Q: The target is an archaeal ACT domain-containing protein.

Target sequence: MEREFSVKLEDSPGELARVTDVLQKDGVNLRTIAIEHYAKVVRVITSDPEKARQNLTESDMMFSERDLLVAKLKNGPGELARVSRALAEEGVNIDSAYMIDKDSTYVHMALAVSDENKAMKILKL

Starting minibinder: SKNIPGLFGNLSDPKAVVERVKPYVSPELAEELRKALEEAEKYGMQAKAMVPVFEVLDKVLEELDN

Structure prediction before any mutation:
């Protein structure tokens, strides 16, 4: 399991830097960052979710969080499409996808899904 | 092999996905992705409508390895 934080960006200069500074207080590292410019949201995976939550709360930031399933997939053509089809057959959406690690054999994908229990069963997690 | 954090991110924002991918792939593949996302958007980005998007994303991952 990984944890996704979604932090709302206000319309002001330097807002992204402010949000990332808050998230990184007290030695928290950002492992993954996705900036959604049109939605005015930044999404992150951090090294310390408990501390990141505390930092965001203490700064009165608007944020949400959710668990990400980590799927260990073979590193080969069509593996992500195969996962997508398997989930689609059972009506499970993939809302976000992050590549968090990759080697010659495996890709580790962090996935936000609409039905975690069903997705875990389909992906045999 | 490349590991580009946040490359995919939130899939329900098609413009953002395409902009994140665009610098790393051929213009033809970026256009293929844009079209797949545009088609999926007609169906509210439902799971079945997103399968072709993930087929294109597999090609994106393949190009990043080369």
């Amino acid at each position: 399991m990984e944890r996704e934080f979604s932090v709302k960006l206000e319309d002001s200069p330097g807002e992204l830097a402010r949000v990332t500074d808050v998230l990184q207080k007290d030695g928290v590292n950002l492992r993954t960052i996705a900036i959604e410019h049109y939605a005015k949201v930044v999404r992150v995976i951090t090294s310390d979710p408990e501390k990141a939550r505390q930092n965001l709360t203490e700064s009165d930031m608007m944020f949400s969080e959710r668990d990400l399933l980590v799927a260990k997939l073979k590193n080969g053509p069509g593996e992500l499409a195969r996962v997508s089809r398997a989930l689609a057959e059972e009506g499970v959406n993939i809302d976000s996808a992050y590549m968090i690690d990759k080697d010659s054999t495996y890709v580790h994908m962090a996935l936000a899904v609409s039905d975690e229990n069903k997705a875990m069963k389909i992906l045999k997690l | 092999s490349k590991n580009i954090p946040g490359l995919f991110g939130n899939l329900s924002d098609p413009k953002a996905v395409v902009e994140r991918v665009k610098p790393y792939v051929s213009p033809e593949l970026a256009e293929e992705l844009r079209k797949a996302l545009e088609e999926a958007e007609k169906y509210g980005m439902q799971a079945k409508a997103m399968v072709p998007v993930f087929e294109v994303l597999d090609k994106v991952l393949e190009e990043l390895d080369n």

A: All structures and outcomes here are computed, not measured, and real binding may differ.

Q: The first step is N10E. Binder loop residue N10 lies against target E36 and R43, with a backbone hydrogen bond to E36. What happens?

A: Predicted binding is reduced, so the starting design remains the baseline. The variant has no reliable pose, but glutamate may bring its negative charge too near E36.

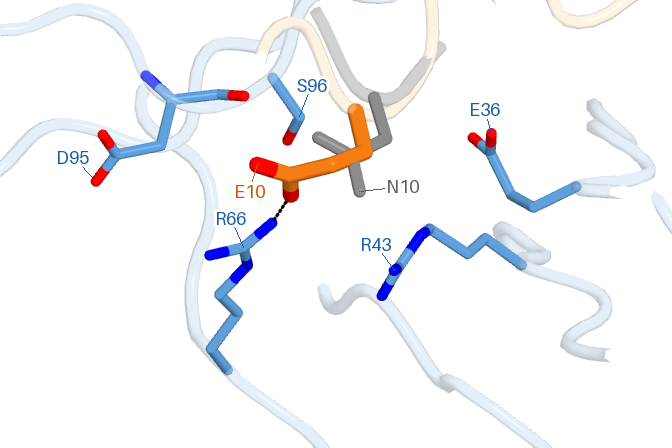
N10E, with the old side chain gray, the new one orange, and target residues including E36 and R43 blue. In every panel, a dashed line is a polar contact in that particular model; the discussion ignores those that don't recur across predictions.

Q: What about L11H? This loop leucine forms a backbone-to-backbone hydrogen bond with target D95.

A: Predicted affinity falls, and the binder's placement is uncertain. Histidine could make the same backbone bond, so leucine's shape or hydrophobicity probably matters too.

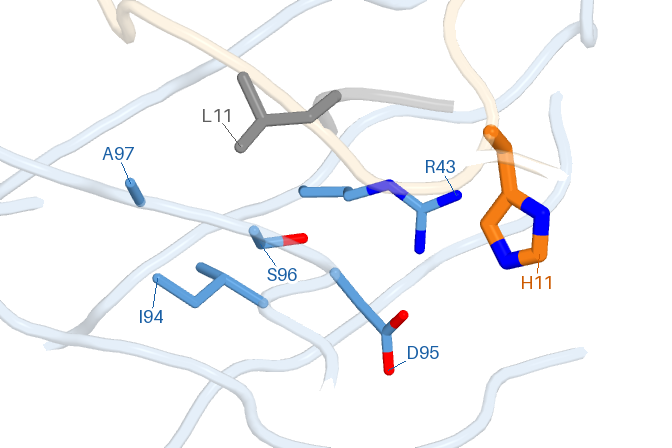
L11H overlaid on the baseline pose, near target I94 and D95.

Q: In the binder's third helix, L57 just grazes target L80. How does L57K fare?

A: The modelled interface deteriorates sharply, leaving no trustworthy contacts. A charged lysine is probably costly to bury beside the nonpolar L80.

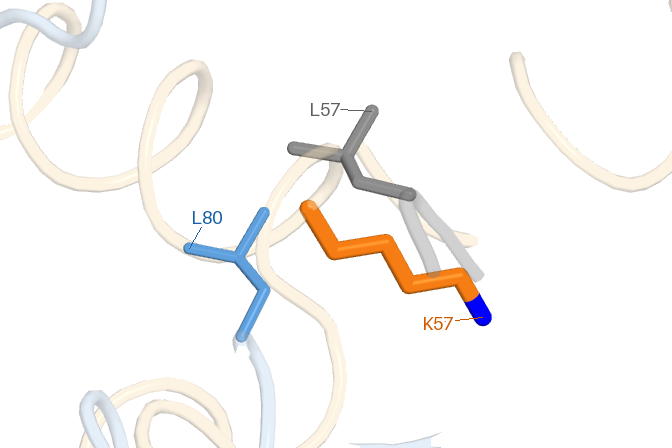
L57K overlaid on the baseline pose, beside target L80.

Q: M50, on that same helix, brushes target S84. What does M50E do?

A: It is predicted to be very harmful, and no clear binding arrangement emerges. With so little target contact here, the charge may be disturbing the binder's own packing.

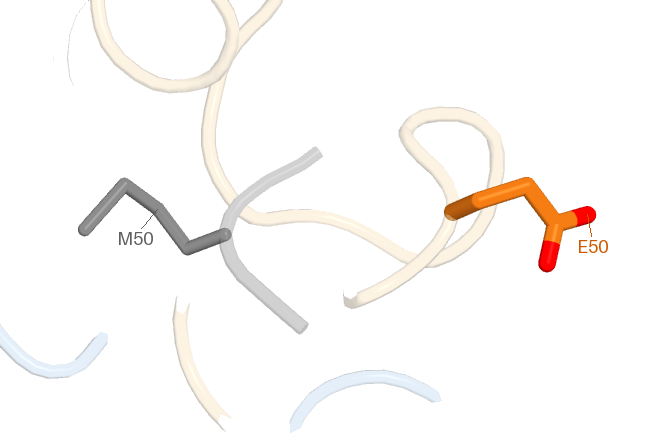
M50E overlaid on the baseline pose, with no target residue close enough to draw.

Q: Further along, binder D65 forms a salt bridge with target K102. And D65E?

A: Predicted binding is reduced, with no dependable pose. Both residues are acidic, so the extra length may fit this site less well.

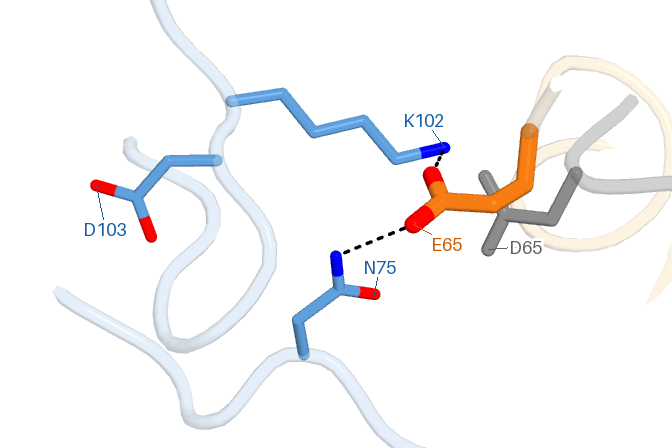
D65E near target N75, K102 and D103.

Q: Binder A47, also in the third helix, nestles against target A88 and N93, with a backbone hydrogen bond to N93. What follows from A47W?

A: Predicted affinity falls steeply, and the binder cannot be placed with confidence. Tryptophan's double ring is probably too big for the space alanine occupies.

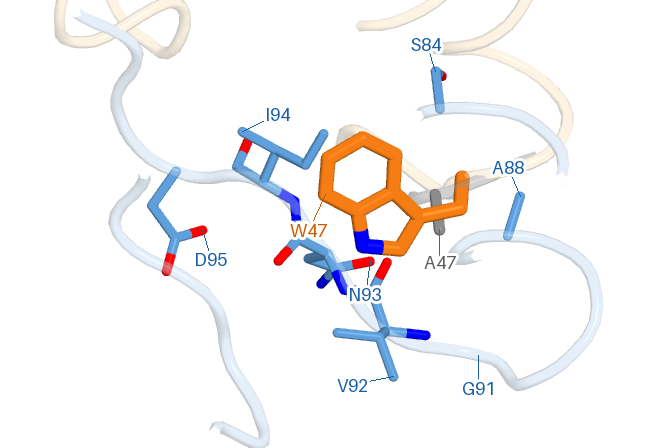
A47W overlaid on the baseline pose, near target A88, G91 and N93.

Q: F8Y adds a hydroxyl to a binder loop ring that rests on target A97 and M109. What is the result?

A: Predicted binding is greatly reduced. The new contacts are uncertain, but these nonpolar surroundings may offer the hydroxyl neither room nor a hydrogen-bond partner.

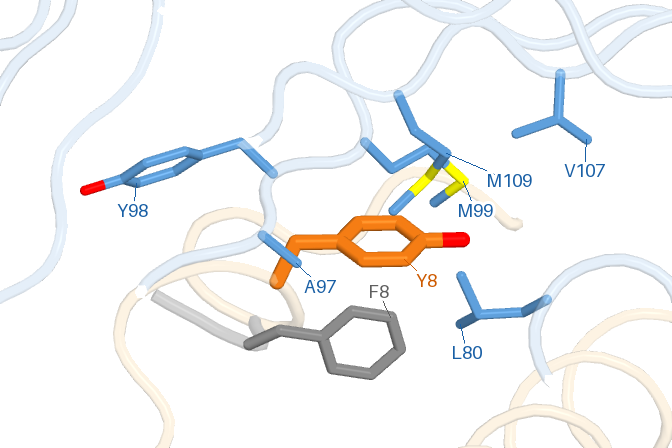
F8Y overlaid on the baseline pose, near target L80, A97 and M109.

Q: Back at binder M50, with its light touch on target S84, what about M50I?

A: The modelled interface improves, and this becomes the baseline. I50 still only brushes S84, but binder L7 and F8 gain backbone bonds to target M99 and A97, respectively. Binder V51 now meets S84, while F8 loses its packing against A97. Isoleucine, nonpolar and less flexible than methionine, may help indirectly by steadying the binder.

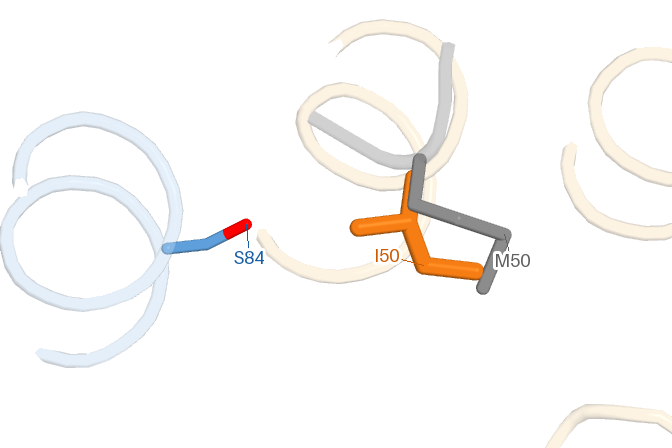
M50I beside target S84.

Q: L11I changes the leucine whose backbone pairs with target D95. How does it compare?

A: Predicted affinity drops below the new baseline. The D95 bond survives and binder F8 reaches target L80, but the new backbone bonds from L7 and F8 disappear, as does binder L64's contact with target M99. Branching close to the backbone may distort the loop.

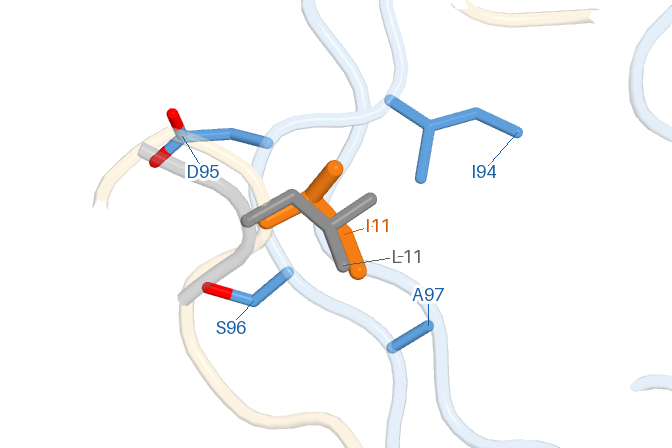
L11I alongside target I94, D95, S96 and A97.

Q: In that loop, G9 pairs with the backbone of target A97. What does G9F bring?

A: A large fall in predicted affinity, without a credible pose. Lying so close to the target strand may require glycine's small size or unusual backbone angles.

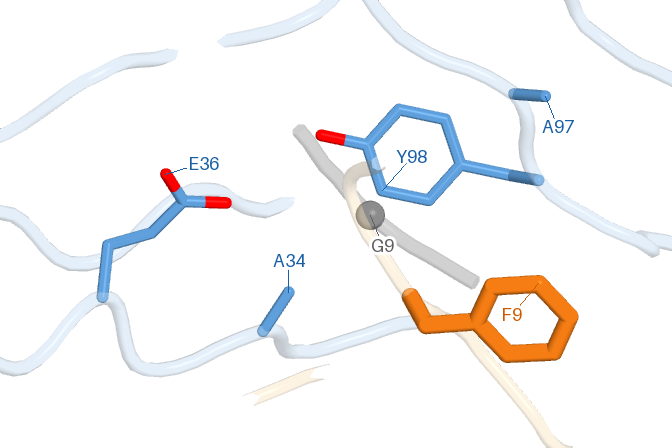
G9F overlaid on the baseline pose, near target A34, E36, A97 and Y98.

Q: Binder D58, in the third helix, touches target G78 and L80 and hydrogen-bonds to the backbone of E79, L80 and A81. What about D58I?

A: The modelled interface deteriorates badly, and the placement is unresolved. Aspartate probably caps the target helix, accepting bonds from the exposed amides at its start, which isoleucine cannot do.

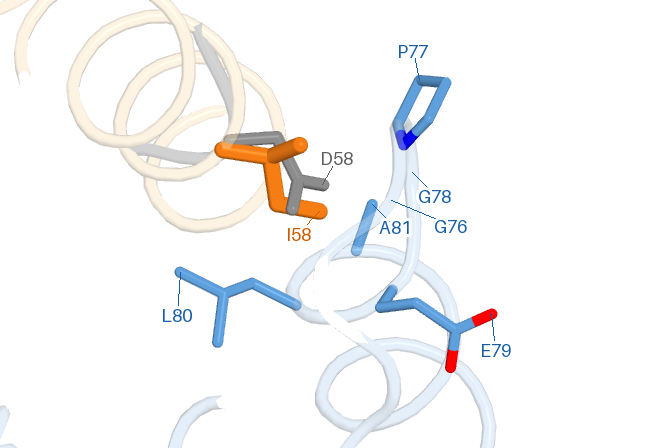
D58I overlaid on the baseline pose, near target G78, E79, L80 and A81.

Q: L11R+D13E changes two loop residues: L11 pairs with target D95, and D13 lies against the like-charged target E36. What happens?

A: Together they are predicted to be very harmful, and no firm pose results. Losing leucine may contribute, as with the other L11 replacements, but neither change is isolated.

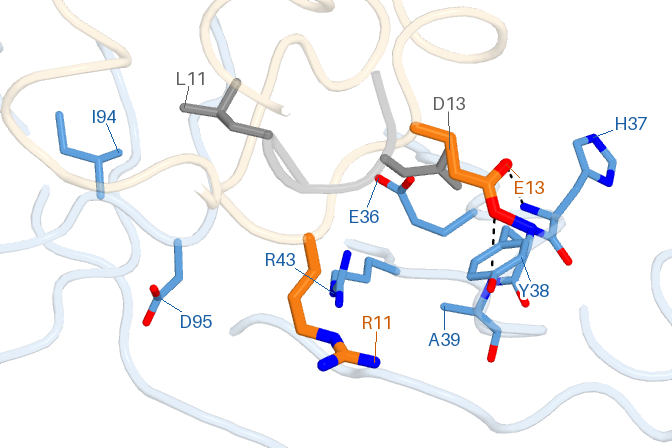
L11R+D13E near target E36, H37, R43 and D95.

Q: Binder loop residue M45 has no steady target contact. How does M45G fare?

A: Predicted affinity rises, and G45 joins I50 in the baseline. Glycine only skims target N93, so contacts do not explain the gain. It might ease the turn into the third helix.

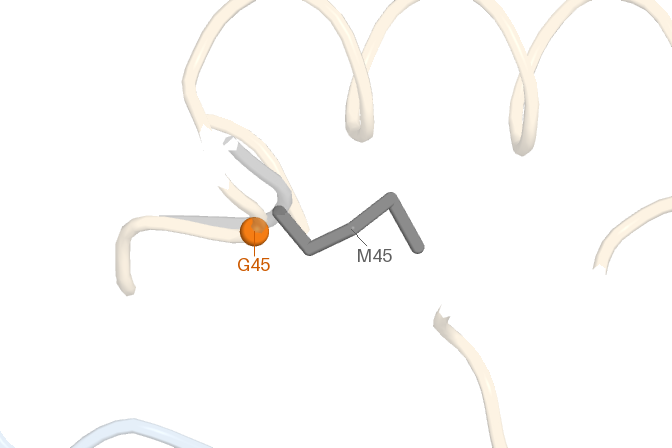
M45G, with no target residue close enough to draw.

Q: Next is L7I+D13S. Binder L7 pairs with the backbone of target M99, and D13 sits near the negative charge of target E36. And the outcome?

A: Predicted binding is reduced. I7 leans on M99 and S13 hydrogen-bonds to E36, but the backbone bonds from binder positions 7 and 8 are lost. That loss may outweigh any relief from repulsion, though the two replacements cannot be judged separately.

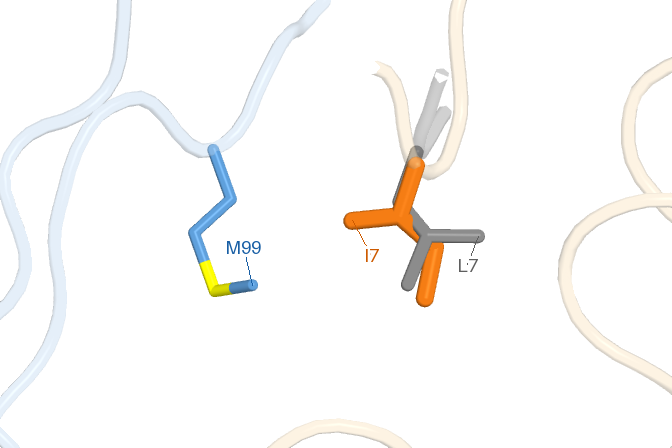
L7I, one of the paired replacements, beside target M99.

Q: L57M returns to the helix leucine that grazes target L80. What does it do?

A: It is predicted to be helpful and enters the baseline. M57 now packs against L80. Binder S1 hydrogen-bonds to target K102, while target M99 gains a backbone bond from binder G6 and packing from L7. Binder F8 loses its backbone bond to target A97. Methionine plausibly supplies flexible reach without lysine's charge.

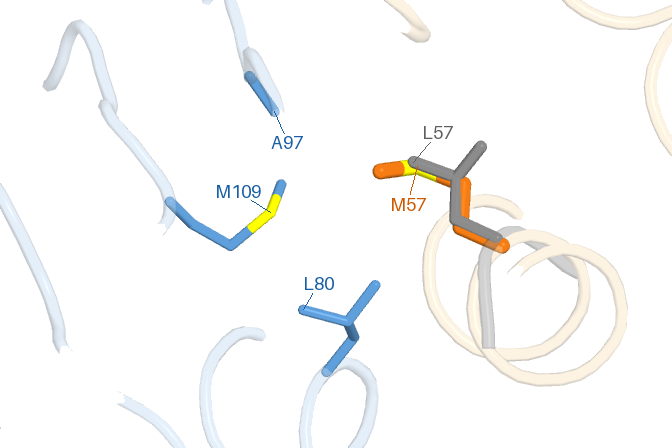
L57M near target L80, A97 and M109.

Q: What about L7F+A47E? Binder L7 has both packing and backbone pairing with target M99, while A47 contacts target A88 and N93.

A: Predicted affinity falls sharply. Both positions keep their backbone bonds, but the binder shifts: F7 loses the M99 packing, and E47 lies against target G91 instead. Binder S1 and N3 lose their hold on target K102 and D101, respectively. Either larger side chain could be responsible.

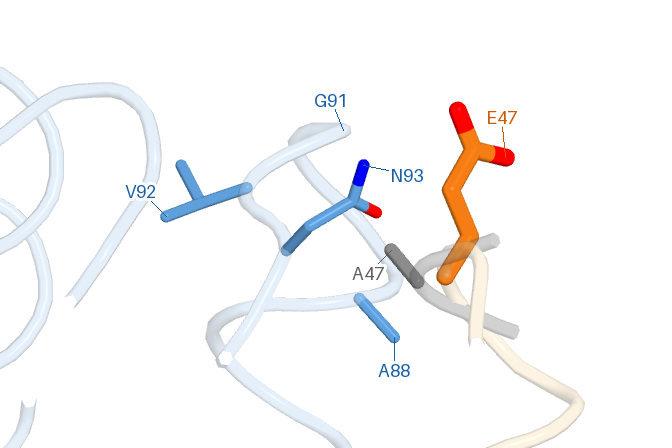
A47E, one of the paired replacements, near target A88, G91 and N93.

Q: N10D+Q46D alters two loops. Binder N10 now touches and hydrogen-bonds to target E36, while Q46 scarcely reaches target N93. What results?

A: Predicted binding is improved, and both replacements are kept. D10 forms a salt bridge with target R43 and has a backbone bond to E36, despite their like charges. D46 still scarcely reaches N93. Binder D13 gains bonds to the backbone of target H37 and Y38, while binder K15 leaves Y38. The shorter aspartate may suit R43 where glutamate did not, but Q46D could also contribute.

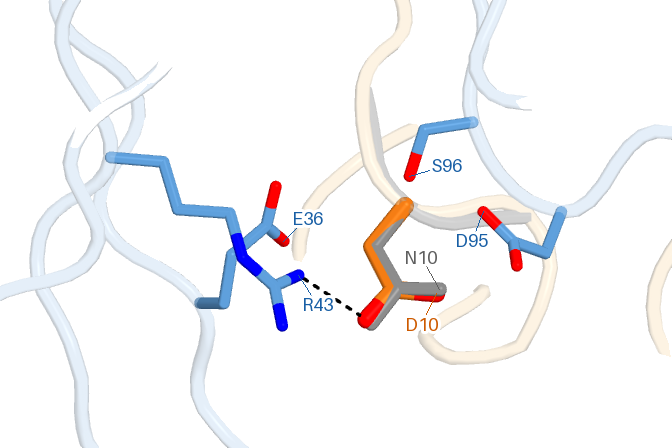
N10D, one of the paired replacements, near target E36 and R43.

Q: Which design is best overall?

A: The one carrying N10D+M45G+Q46D+M50I+L57M. Its predicted binding is greatly improved over the start, and its interface is modelled with confidence.

Final sequence: SKNIPGLFGDLSDPKAVVERVKPYVSPELAEELRKALEEAEKYGGDAKAIVPVFEVMDKVLEELDN

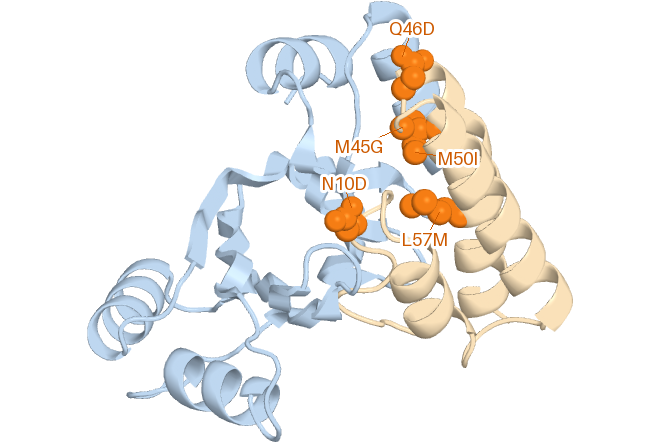
The final complex, with the target pale blue, the binder pale orange and side chains that differ from the start as orange spheres.

Q: What does this target want from a binder?

A: The predictions favor a loop that pairs backbone to backbone with the target strand: binder G6 and L7 with M99, G9 with A97, and L11 with D95. That loop does best with glycine at 9, leucine at 11 and phenylalanine at 8, against target M109.

Along the binder's third helix, they favor a small A47 against target A88 and N93, nonpolar I50, and hydrophobic F54, M57 and L61 around target L80, with glycine at 45 in the preceding loop. Acidic binder residues supply the polar anchors: D58 at the start of the target helix, and E55, D65 and D10 opposite target R85, K102 and R43, although D10's benefit is seen only alongside D46.

They disfavor charge at binder positions 50 and 57, bulk at 9 and 47, a hydroxyl on F8's ring and a nonpolar residue at 58. Even the conservative L11I and D65E lower predicted affinity, so shape and length appear to matter along with chemistry.